A binder for this site on a Vibrio pseudouridine synthase faced a mixed chemical problem: aromatic and aliphatic side chains, spread over helices and loops, lay beside charged residues and exposed backbone. Covering nonpolar surface is generally favorable, whereas burying polar groups is costly unless they find partners.

Target sequence: MKLLLVELKELLKKHALWQTQEPTASAMSSQQPFSVDTLEPHEWLQWVFIQRIESMIKMGQPLPKGFEITPYFEEVWKLRPEYQEIILVLKKLDDNAK

Starting nanobody sequence: EVQLVESGGGLVQPGGSLTLSCAASGFTFSIYSMAWYRQAPGKKRELVAGISSGGSTDYMDSVKGRFTISRDNAKNSVYLQMNSLRAEDTAVYYCATGWGWWEDPDAGFLVQLWGQGTLVTVSS

All structures and binding outcomes described here were computed, and none came from an assay. Residues are numbered sequentially along each chain, without an antibody numbering scheme. Each candidate carried binder substitutions made in the best design so far, termed the reference.

## Candidate 1: D58M

The CDR2 mutant D58M roughly preserved predicted target binding. Neither aspartate nor methionine made steady target contact. New hydrogen bonds from binder S33 and W101 brought no clear benefit, and the starting design remained the reference.

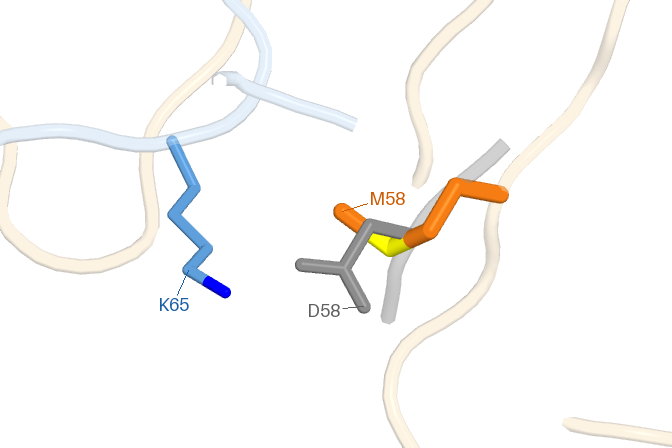
D58M near target K65, with the old side chain gray, the new one orange and the target blue. The close-ups each come from a single predicted structure, whose polar contacts are dashed; the text follows the consensus of the predictions, so the two can differ.

## Candidate 2: F109L

F109L, in CDR3, was predicted to be affinity-neutral and was not retained. Leucine lay against target R52 and M56 as phenylalanine had, suggesting that this contact did not require a ring.

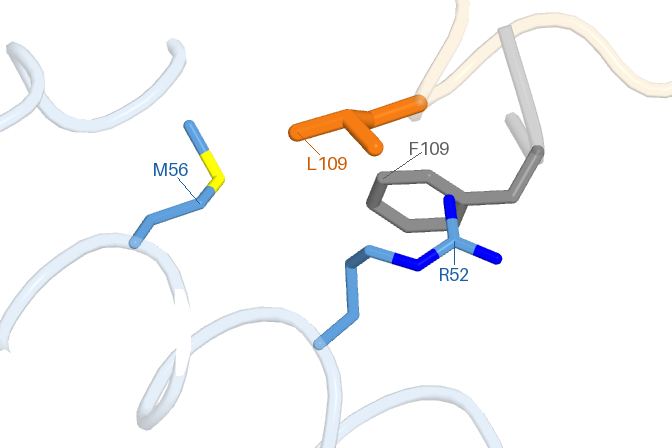
F109L with target R52 and M56.

## Candidate 3: W101Y

The W101Y variant's predicted affinity probably stayed level with the reference, which was kept. In CDR3, tryptophan had rested on target G66, whereas tyrosine only grazed K65 and G66. Binder W102 left target P64, a loss perhaps offset by a hydrogen bond from binder S33 to target E68.

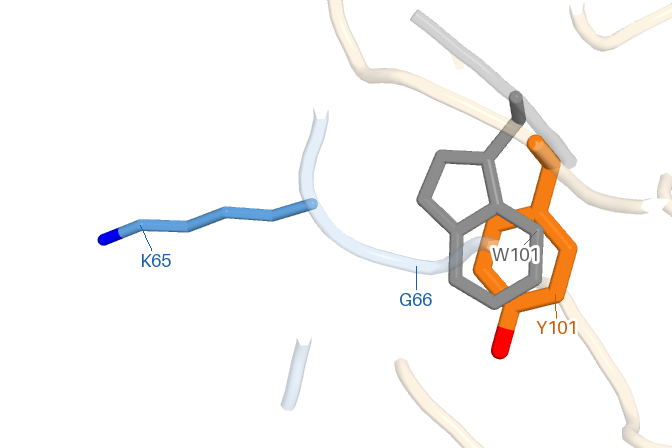
W101Y with target K65 and G66.

## Candidate 4: S52F

The CDR2 mutant S52F showed enhanced predicted binding and became the reference. Serine had scarcely reached target E68, while phenylalanine covered G66, E68 and K98, plausibly using the methylene groups of the charged side chains. Binder I31 also gained contact with target E75, and binder W101 a backbone hydrogen bond with target G66.

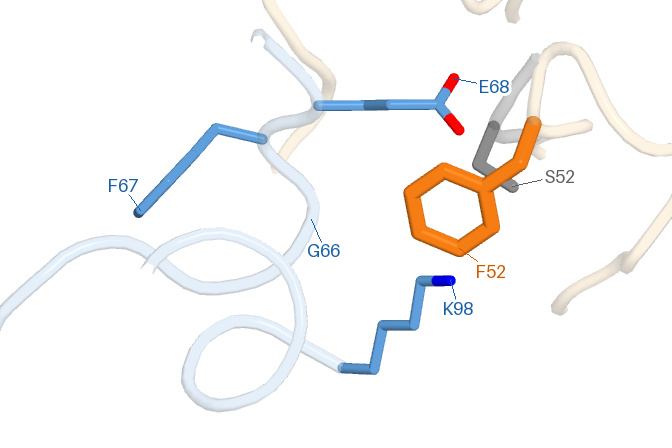
S52F with target G66, F67, E68 and K98.

## Candidate 5: Y32F, F109Y

Y32F with F109Y was computed to be affinity-neutral, and neither was retained. CDR1 residue 32 still contacted target P33 and F34, so its hydroxyl appeared dispensable. Binder residue 109 kept target R52 and M56 but lost P64.

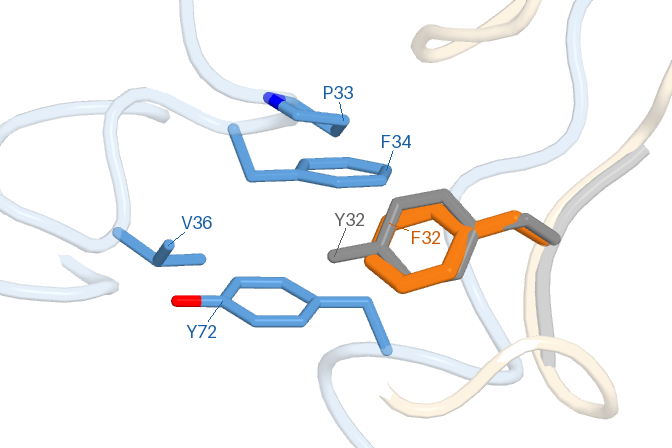
Y32F with target P33, F34, V36 and Y72.

## Candidate 6: F52S, W99Y, W101Y, W102S

With F52S, W99Y, W101Y and W102S, predicted affinity probably fell below the reference, and the set was discarded. In CDR3, Y99 kept the backbone hydrogen bond to target E68 and contacts with F34, W44 and I69, but lacked tryptophan's reach to F49 and F67. Packing by binder F52 was also lost, while positions 101 and 102 kept their contacts. Reduced nonpolar coverage was a plausible cause, though no substitution was isolated.

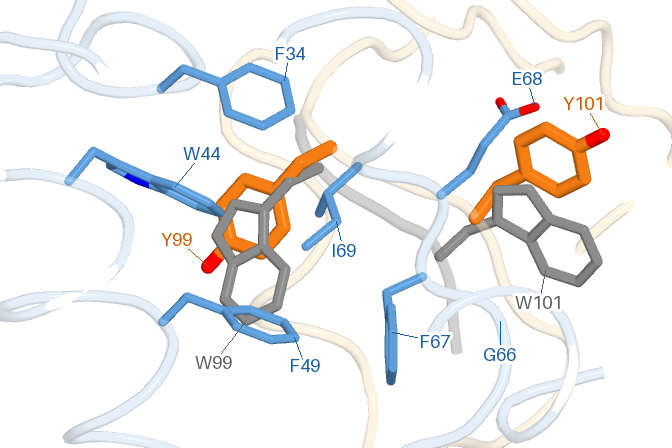
W99Y and W101Y with target F34, W44, F49 and G66 to I69.

## Candidate 7: S33Q, G98T, P105S, L110F

The mutant combining S33Q, G98T, P105S and L110F had enhanced modelled binding and became the reference. In CDR1, S33 had hydrogen-bonded to target E68; the longer glutamine bonded to the backbone of G66 and E68 and lay against F67. In CDR3, F110 added target R52 and M56 to leucine's contact with P64. Binder W99 gained target R52 and I53 while losing F34. Since binder T98 and S105 made no steady contact, Q33 and F110 seemed the likelier contributors, but their effects were not separated.

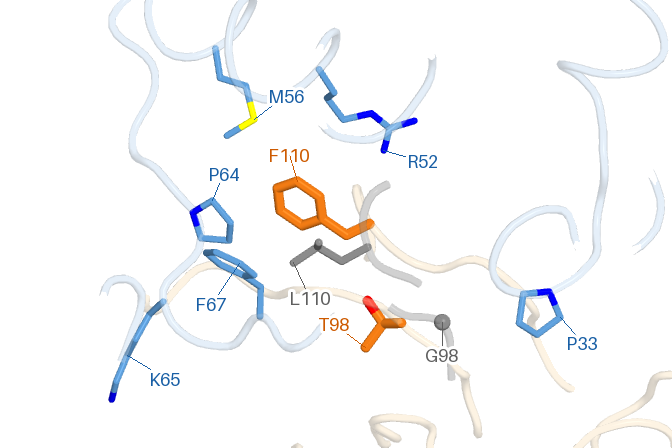
L110F and G98T with target P33, R52, M56, P64, K65 and F67.

## Candidate 8: G100T, F109Y

G100T with F109Y was predicted to be affinity-reducing and was dropped. Where glycine had only brushed the target, threonine contacted its P64 and F67 and hydrogen-bonded to the K65 backbone. Binder Y109 added packing against target R52. However, binder W101 lost its backbone bond to target G66, and binder W102 left target P62. Threonine may have displaced CDR3, given that F109Y had been tolerated in an earlier background.

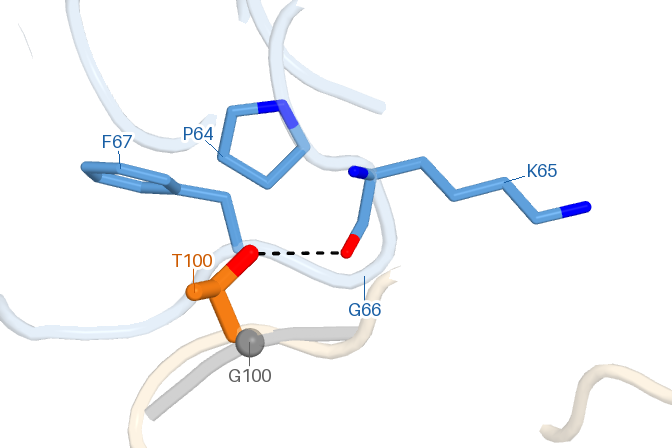
G100T with target P64 to F67.

## Candidate 9: F110H

The F110H variant's computed affinity probably sank below the reference, so F110 stayed. Histidine held none of phenylalanine's contacts with target R52, M56 and P64, and binder W101 lost its bond to target G66. The smaller, more polar ring apparently suited this largely nonpolar patch poorly.

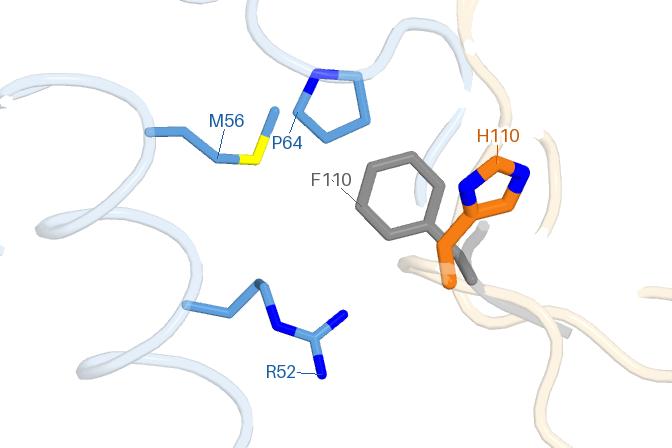
F110H with target R52, M56 and P64.

## Candidate 10: Q33S, F52T, G100S, W101Y

In the mutant carrying Q33S, F52T, G100S and W101Y, predicted binding was greatly diminished, and the reference stood. Binder S33 bonded to target E68 but lost glutamine's hold on G66 and F67, and binder T52 no longer covered target G66. New contacts from binder S100 to target P64, G66 and F67 evidently did not compensate. Binder Y101 kept its backbone bond to target G66 but not K65.

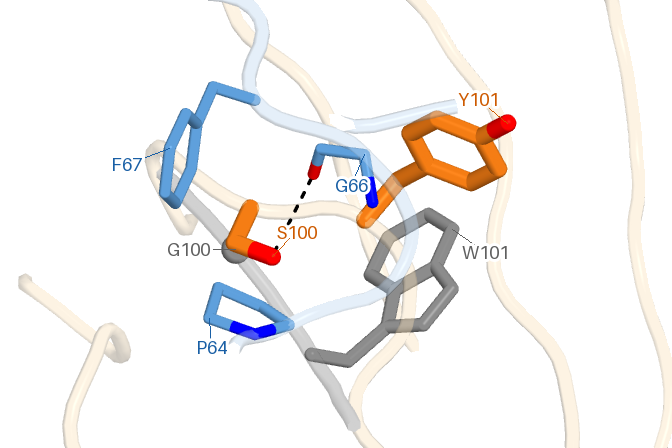
W101Y and G100S with target P64, G66 and F67, the old binder superimposed on the new pose.

## Candidate 11: T97M, W101E, F109E, F110Q

Together, T97M, W101E, F109E and F110Q were predicted to be strongly affinity-reducing and were rejected. The binder could not be placed reliably, leaving its new contacts unknown. The original residues had engaged target P33, R52, M56 and P64 to G66, and replacing three aromatics with charged or polar groups presumably removed much of that packing.

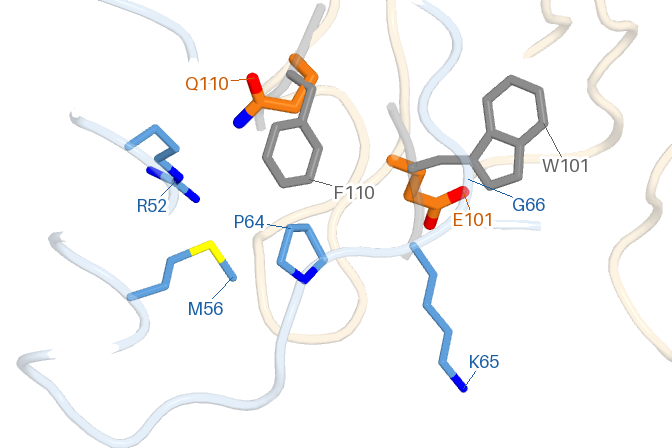
W101E and F110Q with target R52, M56 and P64 to G66.

## Candidate 12: Q33S, F52S

With the reversions Q33S and F52S, expected affinity probably dropped below the reference, which was kept. Both serines reached only target E68, giving up contacts with G66 and F67, and binder F110 lost target R52. This supported a contribution from the binder's Q33 and F52 as a pair.

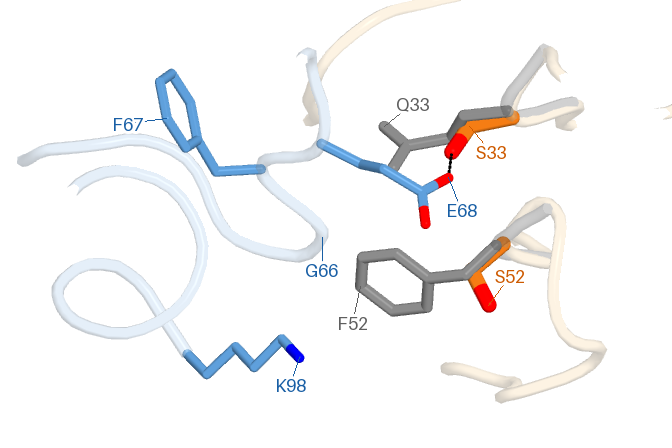
Q33S and F52S with target G66, F67, E68 and K98.

## Candidate 13: T97V, G100A

The CDR3 mutant with T97V and G100A showed enhanced predicted binding and became the reference. Valine kept threonine's contact with target P33, and alanine settled against target P64 and F67, which glycine had only skimmed. A methyl group may have suited this space better than the hydroxyl-bearing side chains tried earlier, although position 100 was never changed alone. Binder W101 again lost its bond to target G66, so that loss alone could not explain earlier declines.

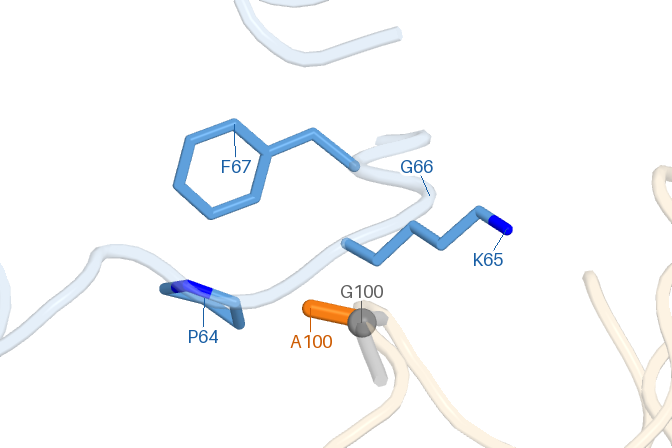
G100A with target P64 to F67.

## Candidate 14: S53R, L113G

S53R with L113G was computed to be strongly affinity-reducing and was discarded. In CDR2, arginine kept the backbone bond to target E68 and reached P71, but lacked serine's side-chain bond to E68. In CDR3, glycine gave up leucine's packing against target P33, and neighboring binder Q112 lost its bond to the target F34 backbone. Either substitution, or both, could have been responsible.

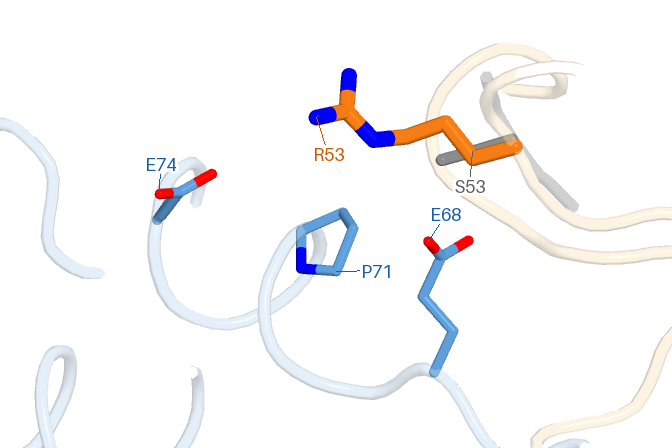
S53R with target E68, P71 and E74.

## Candidate 15: Q33R, Q112I

With Q33R and Q112I, predicted affinity probably sank far below the reference, and neither was kept. Arginine reproduced glutamine's contacts with target G66 and E68. Isoleucine still lay against target P33 and F34, but its side chain could not hydrogen-bond to the F34 backbone. Binder F110 also left target R52. These changes only partly explained so large a decline.

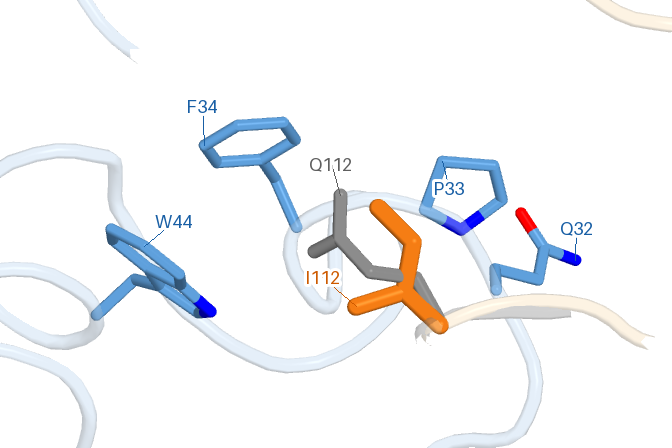
Q112I with target Q32, P33, F34 and W44.

## Candidate 16: Q33K

The Q33K mutant had diminished predicted binding, leaving the reference unchanged. Lysine retained the bond to the target G66 backbone and the contact with E68, so its own contacts did not explain the result. The effect may have been indirect, since binder F110 lost target R52 and binder Q112 lost its bond to target F34.

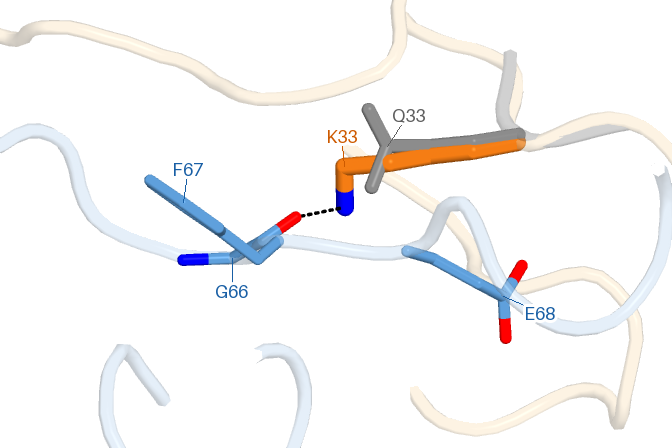
Q33K with target G66, F67 and E68.

## Final design and preferences of the site

Candidate 13 was the best overall, with a confidently modelled interface and far better predicted binding than the start. It carried S33Q, S52F, T97V, G98T, G100A, P105S and L110F.

Final sequence: EVQLVESGGGLVQPGGSLTLSCAASGFTFSIYQMAWYRQAPGKKRELVAGIFSGGSTDYMDSVKGRFTISRDNAKNSVYLQMNSLRAEDTAVYYCAVTWAWWEDSDAGFFVQLWGQGTLVTVSS

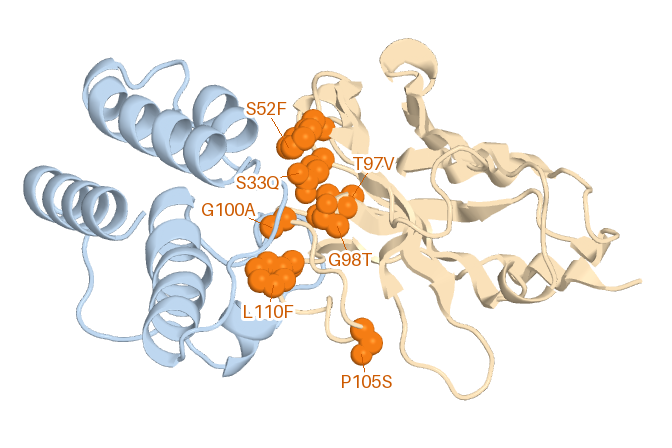
The final complex, with the target pale blue, the binder pale orange and side chains differing from the start as orange spheres.

The predictions favored large aromatics over the target's nonpolar surface. Binder W99 lay against target W44, F49, I53, F67 and I69, binder F110 and W102 shared the region around target M56 and P64, and binder F52 covered target G66, E68 and K98. Smaller nonpolar residues completed the packing, with binder A100 against target P64 and F67, and binder V97 and L113 joining Y32 around target P33.

They also favored neutral hydrogen-bonding side chains: binder Q33 for the target G66 backbone, binder S53 for target E68, and binder Q112 for the target F34 backbone. Binder positions 32, 101 and 109 tolerated conservative substitutions in early backgrounds. Binder D58 was replaceable at the start, although it formed a salt bridge with target K65 in the final model.

The predictions disfavored histidine at binder position 110 and lysine at 33, each tested alone. Combined substitutions argued more tentatively against shrinking 52, 99 or 113, placing a hydroxyl at 100, introducing arginine at 33 or 53, removing the amide at 112, or exchanging the CDR3 aromatics for charged residues.